# Reading a minibinder's interface with an HTH hxlR-type protein

The target is an HTH hxlR-type domain-containing protein from Actinomycetota: MDNDCGRYCPQFHQTVELLGRRWNGVILHALMTHAERFGEIHAAIPGISDRLLTERLRELEREGLLSRICPGTSSAPRYLLTPKGRALGPVIDAISAWAADWNPVAE

The starting design is an 82-residue minibinder: SRFSKEELLELLEEVFDEAEAKASSELKRAAAKQAREYLRRFIREMEGSEELFEYLKRLMNYLKEVYGVDSEALKEFLRLLN

Co-folded model of the target and the binder:
């Protein structure tokens, strides 16, 4: 059941803090554009360190947004969005669209 | 083999037709459209591993719970993965 938060909404606040934490949005965007292995995610995000990416993937897993899945015994882990994480797709797309319109790349 | 990818893809389309029709908001409908596109690609590219089949089952069961999908197509989809 959705809350109609005409005033302060703790659920909205928590969501904005989650998405607004440094690197989380671009990590989720990378997972939505089919990056699945650690190296693929890292390559999609200039400037993030291995240590910080490891940390953020663990945090996102704890939040229930992704699962770390090891297919078979010798395959590298895959980081795949859960249903909860997939449901953020339109939200991330809206942020991207807004940014393209209002935050053009400076040259 | 246990199933053809074409068979799963046909059932996927029926399930998502129902999910989009039953979506209770524009945001849920948009999320269903995006999940459909993702799962088309996922199914086409996935290797046959039990872990990936379980992941796929979890996503499809979510459609039952959140969108109220209750079609025979969803039941058959899940049956083929077992």
């Amino acid at each position: 059941m959705d809350n109609d938060c005409g005033r302060y909404c703790p659920q909205f606040h928590q969501t904005v803090e989650l998405l607004g934490r440094r690197w989380n949005g671009v990590i989720l965007h990378a997972l939505m554009t089919h990056a699945e292995r650690f190296g693929e995610i890292h390559a999609a995000i200039p400037g993030i360190s291995d240590r910080l990416l490891t940390e953020r993937l663990r945090e996102l897993e704890r939040e229930g947004l992704l699962s770390r899945i090891c297919p078979g015994t010798s395959s590298a882990p895959r980081y795949l969005l859960t249903p909860k994480g997939r449901a953020l797709g339109p939200v991330i797309d809206a942020i991207s669209a807004w940014a393209a319109d209002w935050n053009p790349v400076a040259e | 083999s246990r199933f053809s990818k074409e068979e799963l893809l046909e059932l996927l389309e029926e399930v998502f037709d129902e999910a989009e029709a039953k979506a209770s908001s524009e945001l849920k409908r948009a999320a269903a459209k995006q999940a459909r596109e993702y799962l088309r690609r996922f199914i086409r590219e996935m290797e046959g591993s039990e872990e990936l089949f379980e992941y796929l089952k979890r996503l499809m069961n979510y459609l039952k719970e959140v969108y109220g999908v209750d079609s025979e197509a969803l039941k058959e989809f899940l049956r083929l993965l077992n």

The binder's helix 2 lies across a target helix bearing Arg86, Gly89, Pro90 and Asp93. Its helix 3 meets target Ile69, Leu80 and Leu81 on strands, along with target Pro71 and Pro83. Nothing here is measured: all structures and effects on binding are computed.

Each variant makes one swap in the incumbent, the best design so far. Residues belong to the binder unless marked as the target's.

## Facing the target's strands and Arg86

Is it true that Tyr55→Leu would outperform the incumbent? No, it is predicted to bind far worse. Tyr55, on helix 3, rests against target Ile69 and Leu80 and hydrogen-bonds to the backbone of target Leu81. Leucine has neither ring nor hydroxyl, and the variant cannot be placed reliably on the target.

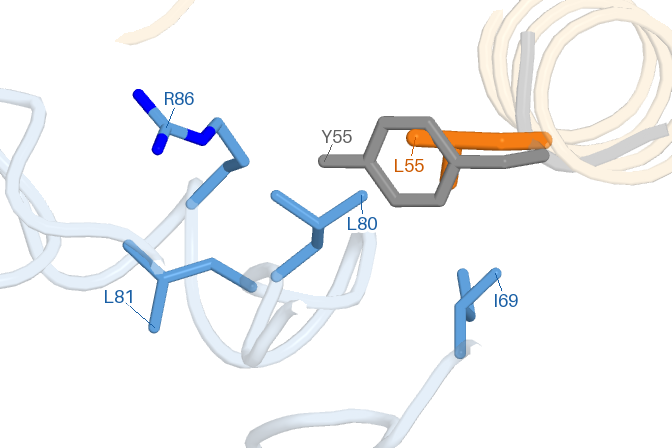
Tyr55→Leu laid onto the earlier pose, with the old side chain gray, the new one orange, and target Ile69, Leu80, Leu81 and Arg86 blue. These views use one predicted model apiece and draw its polar contacts as dashes; the text follows the consensus of the predictions, so the two can differ.

Is Tyr55→Phe predicted to strengthen or weaken binding? To weaken it. Phenylalanine keeps the ring but cannot hydrogen-bond to the target backbone, and the pose is again uncertain. Since this loss is milder than leucine's, ring and hydroxyl probably both contribute.

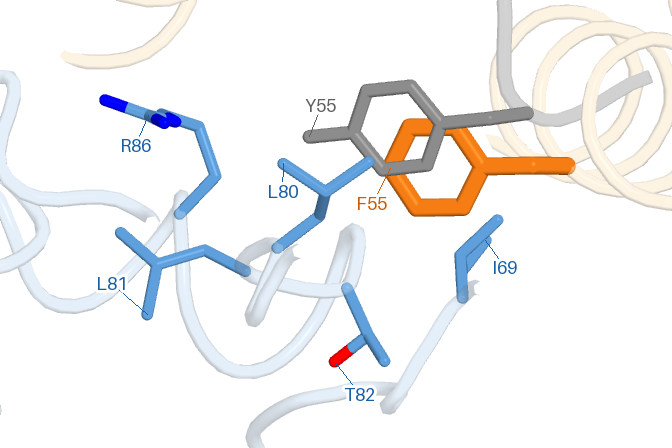
Tyr55→Phe beside target Ile69, Leu80, Leu81, Thr82 and Arg86.

If we introduce Tyr38→Ala, does predicted binding go down? Yes, it drops steeply. Tyr38 reaches from helix 2 to target His34 and Arg86, both of which offer flat surfaces to an aromatic ring. A methyl group is probably too short to cover them, and no dependable pose emerges.

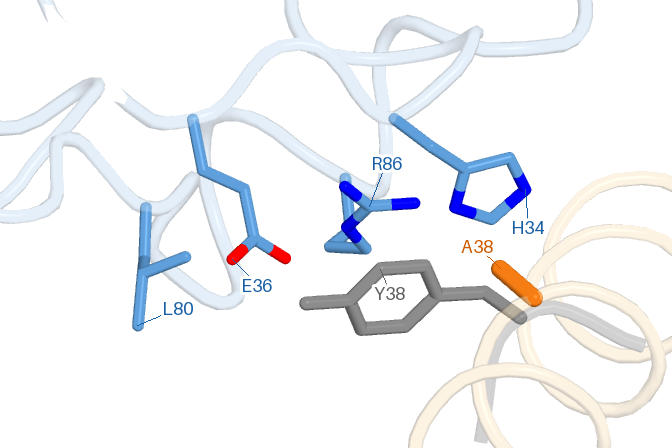
Tyr38→Ala laid onto the earlier pose, with target His34, Glu36, Leu80 and Arg86.

## Along the target helix, from Pro83 to Asp93

Does Arg58→Met leave predicted binding better or worse? Better. Arg58, on helix 3, only grazes target Ser67, Ile69 and Pro83, whereas methionine settles against that proline. An uncharged, flexible chain seems a better partner for its nonpolar ring. Met58 is carried forward.

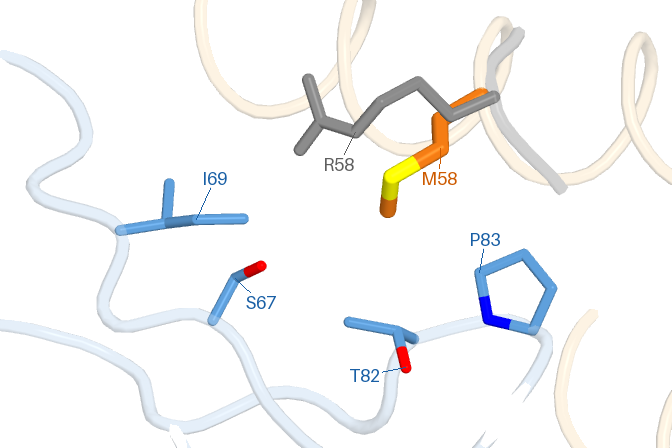
Arg58→Met near target Ser67, Ile69, Thr82 and Pro83.

Would Gln34→Tyr outperform the new incumbent? No, it is expected to underperform. Gln34, on helix 2, lies over target Gly89 and Pro90 and hydrogen-bonds to target Asp93. Tyrosine keeps all of this and also leans on the aspartate, so the contacts do not explain the loss.

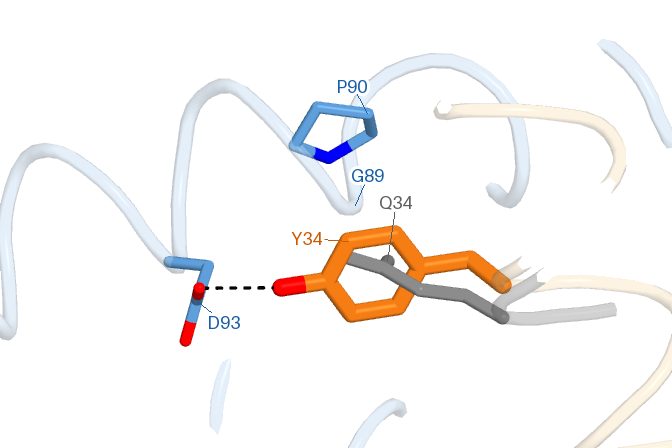
Gln34→Tyr with target Gly89, Pro90 and Asp93.

Should we expect Tyr62→Phe to strengthen or weaken binding? The prediction is weaker binding. Either ring reaches from helix 3 to target Pro83. Only the hydroxyl is removed, and it has no evident partner on the target, which leaves the cause open.

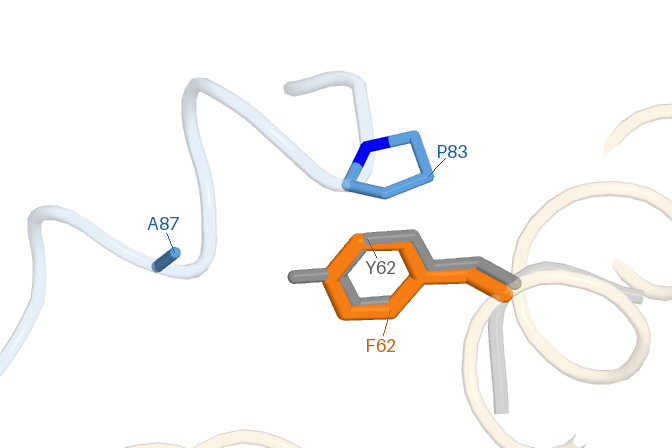
Tyr62→Phe beside target Pro83 and Ala87.

With Ala31→Trp, does modelled binding fall? Yes, by a wide margin. Ala31 sits where helix 2 meets target Pro90, and with tryptophan there the binder has no trustworthy placement. The bulky double ring probably holds the two helices apart.

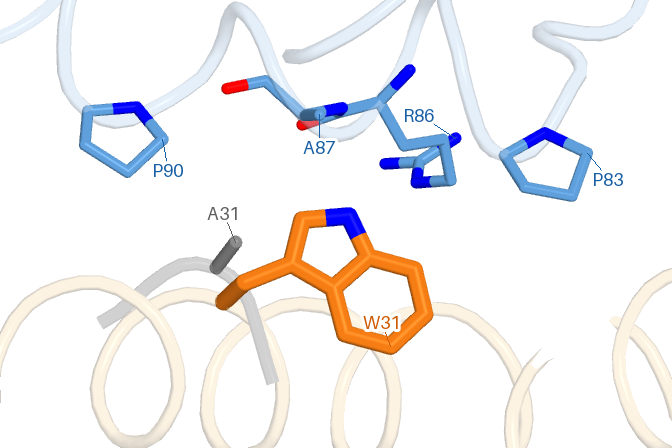
Ala31→Trp with target Pro83, Arg86, Ala87 and Pro90.

## The binder's connecting loop

Is predicted binding better or worse after Glu47→Phe? Far worse. From the loop between helices 2 and 3, Glu47 forms a salt bridge with target Arg78 and a hydrogen bond with target Ser75. Phenylalanine can make neither, which may be why the pose becomes uncertain.

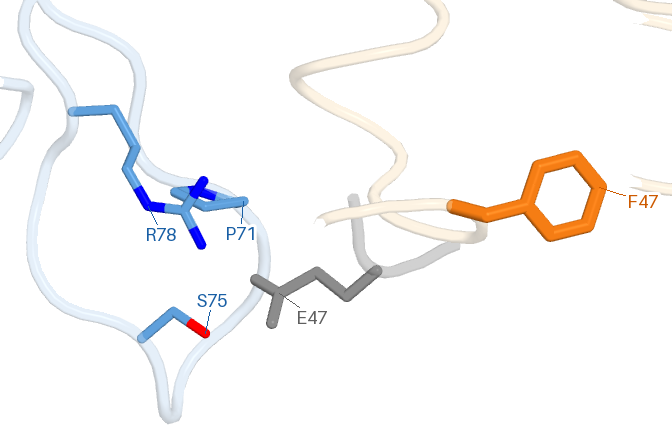
Glu47→Phe laid onto the earlier pose, with target Pro71, Ser75 and Arg78.

## Around target Pro83 and Arg86

Is it true that Ala35→Met would beat the incumbent? Yes, it is predicted to bind better. Ala35, on helix 2, makes no lasting contact with the target, while methionine just brushes target Arg86. The longer chain may fill spare room, though so light a touch is only a partial explanation. Met35 joins Met58 in the incumbent.

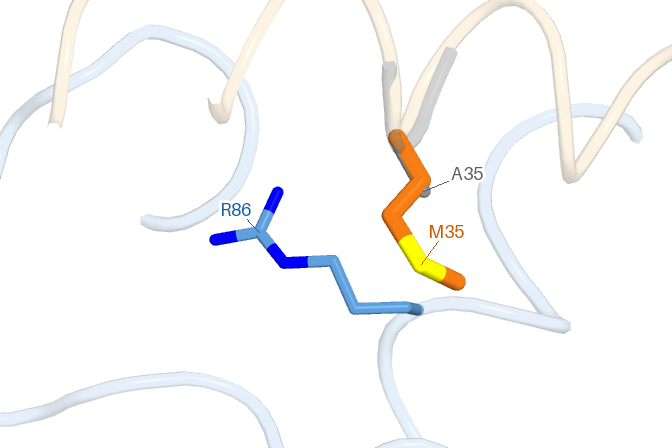
Ala35→Met beside target Arg86.

Does Tyr62→Gln strengthen or weaken computed binding? It weakens it greatly. Glutamine still meets target Pro83, and Arg41 even gains a hydrogen bond to target His34, so the contacts offer no clear cause. Taken with the phenylalanine variant, this suggests that position 62 benefits from both a ring and a polar tip.

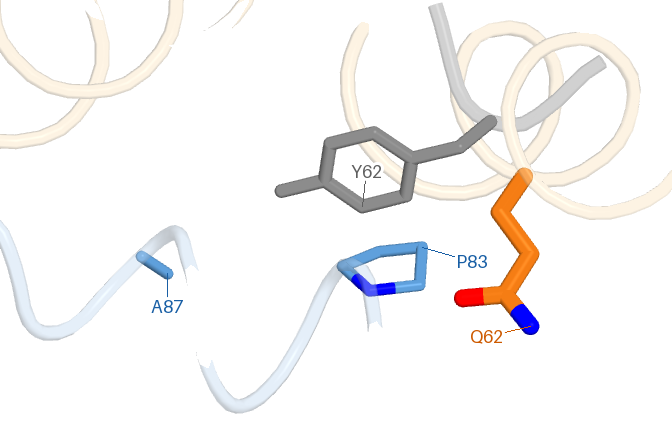
Tyr62→Gln with target Pro83 and Ala87.

If we make Leu59→Phe, does predicted binding go down? No, it rises sharply. From helix 3, leucine touches only target Pro83, while phenylalanine spans target Thr82, Pro83 and Arg86. Met35 also gains contact with target Ala87 and Met58 with target Thr82, although Tyr38 loses a hydrogen bond to target Glu36. The broad ring appears to fill this patch and help seat its neighbours. Phe59 is kept alongside both methionines.

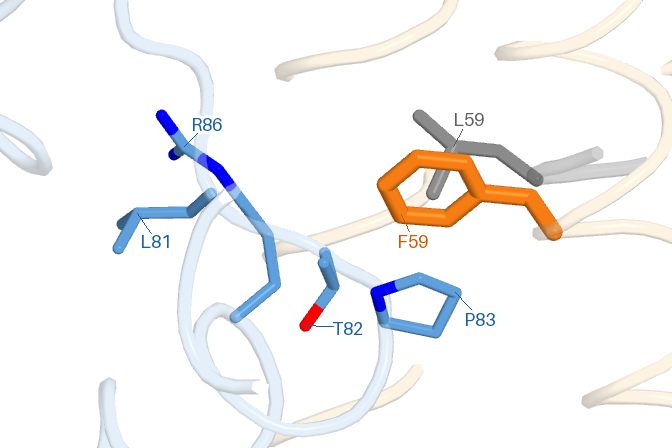
Leu59→Phe among target Leu81, Thr82, Pro83 and Arg86.

## The ends of the interface

Does Leu27→Ile leave the design better or worse? Neither, as predicted binding looks about equal. Both isomers reach from helix 2 to target Pro90, so the position of the branch seems to matter little. Leu27 stays.

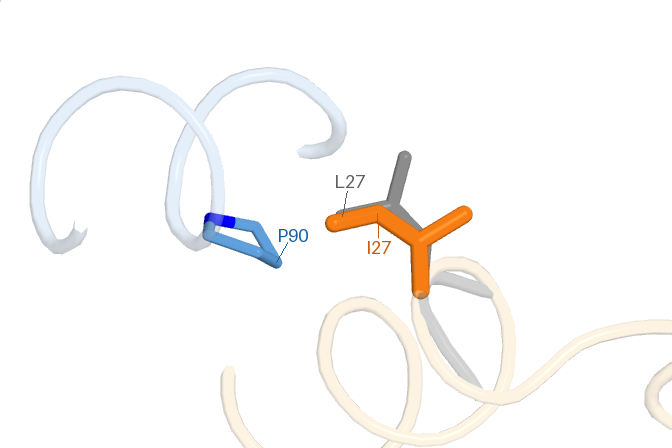
Leu27→Ile beside target Pro90.

Would Phe42→Val outdo the incumbent? No, it is modelled to bind less well. Phe42, on helix 2, skims target Arg78 and Leu80, while valine has no consistent target contact. Glu51 also loses touch with target Pro71, so the ring may support the surrounding interface.

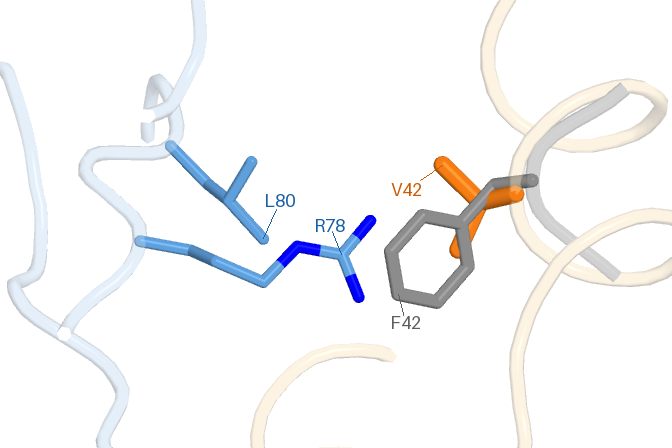
Phe42→Val with target Arg78 and Leu80.

Is Ala30→Leu predicted to tighten or loosen binding? Neither, it stays about the same. Both residues meet target Pro90 from helix 2, and leucine finds no new partner. There seems to be room for its bulk but no reward, and Ala30 remains.

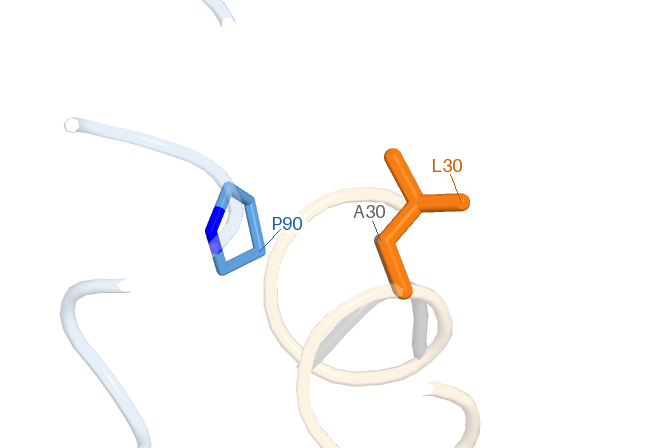
Ala30→Leu beside target Pro90.

Does introducing Glu51→Phe lower predicted binding? Yes, it drops. Glu51, on helix 3, lies against target Pro71, and phenylalanine keeps that contact while adding target Ile69. The contacts alone do not account for the loss, but a charged side chain may suit this edge better.

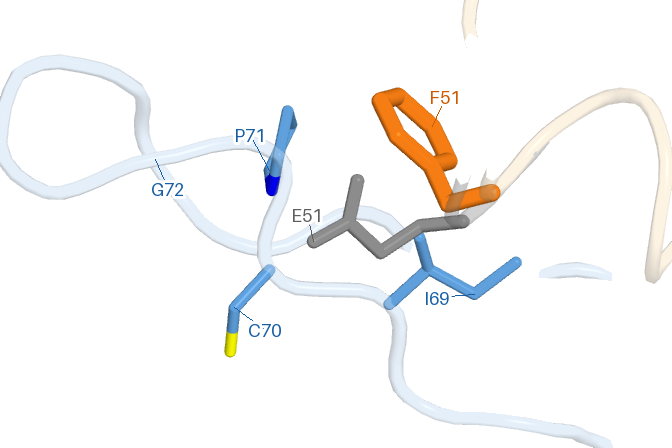
Glu51→Phe with target Ile69, Cys70, Pro71 and Gly72.

## The middle of the interface

Is computed binding better or worse with Met35→Trp? Much worse. Methionine now nestles against target Arg86 and Ala87. Tryptophan keeps both and adds target Pro83, while Ser49 gains target Pro71 and Glu51 gains target Ile69. More contact need not mean a better fit: perhaps alanine underfills this space, methionine bends to suit it, and rigid tryptophan crowds it.

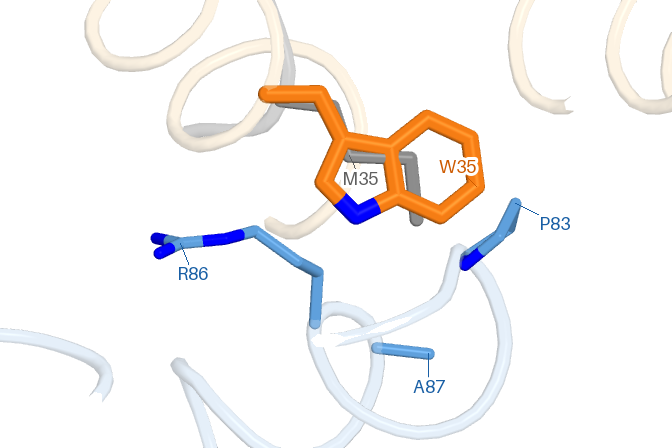
Met35→Trp with target Pro83, Arg86 and Ala87.

Is it true that Phe59→Met would outperform the incumbent? No, its predicted binding is far weaker. Methionine retains target Pro83 and Arg86 but loses target Thr82, and new contacts from Ser49 to target Pro71 and Glu51 to target Ile69 do not compensate. Leucine also misses that threonine, which suggests that the ring's breadth matters.

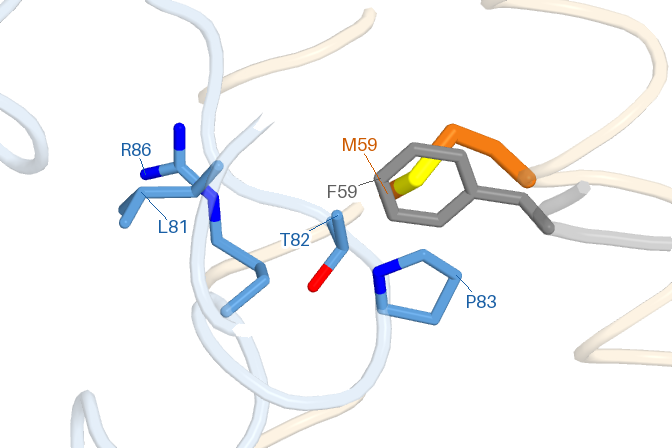
Phe59→Met among target Leu81, Thr82, Pro83 and Arg86.

## The interface as a whole

The best design carries Ala35→Met/Arg58→Met/Leu59→Phe and is predicted to bind far better than the start, with a confidently modelled interface.

Its sequence is: SRFSKEELLELLEEVFDEAEAKASSELKRAAAKQMREYLRRFIREMEGSEELFEYLKMFMNYLKEVYGVDSEALKEFLRLLN

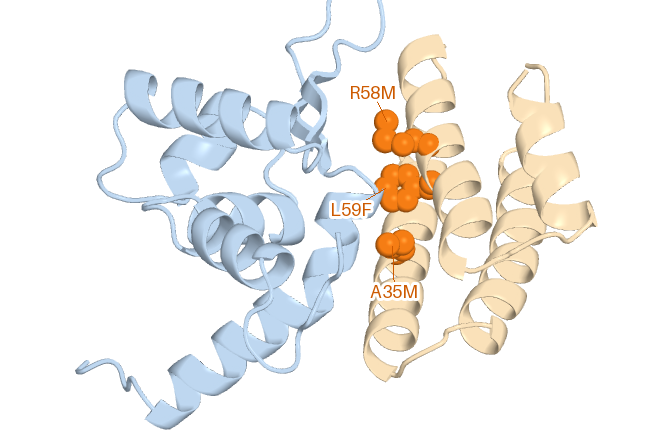
The final complex, with the target pale blue, the binder pale orange, and Met35, Met58 and Phe59 as orange spheres.

The predictions favor well-fitted nonpolar cover over target Thr82, Pro83, Arg86 and Ala87, supplied by phenylalanine at binder position 59 and flexible methionines at 35 and 58. Around these they favor tyrosines at 38, 55 and 62, with Tyr55 hydrogen-bonded to the backbone of target Leu81. They also favor a small residue at 31, glutamine at 34 facing target Asp93, and phenylalanine at 42, while positions 27 and 30 tolerate the aliphatic swaps tried.

The same predictions argue against tryptophan at 31 or 35, against trimming the aromatic residues, and against trading the glutamates at 47 and 51 for phenylalanine, even though Glu47 has no steady target contact in the final complex.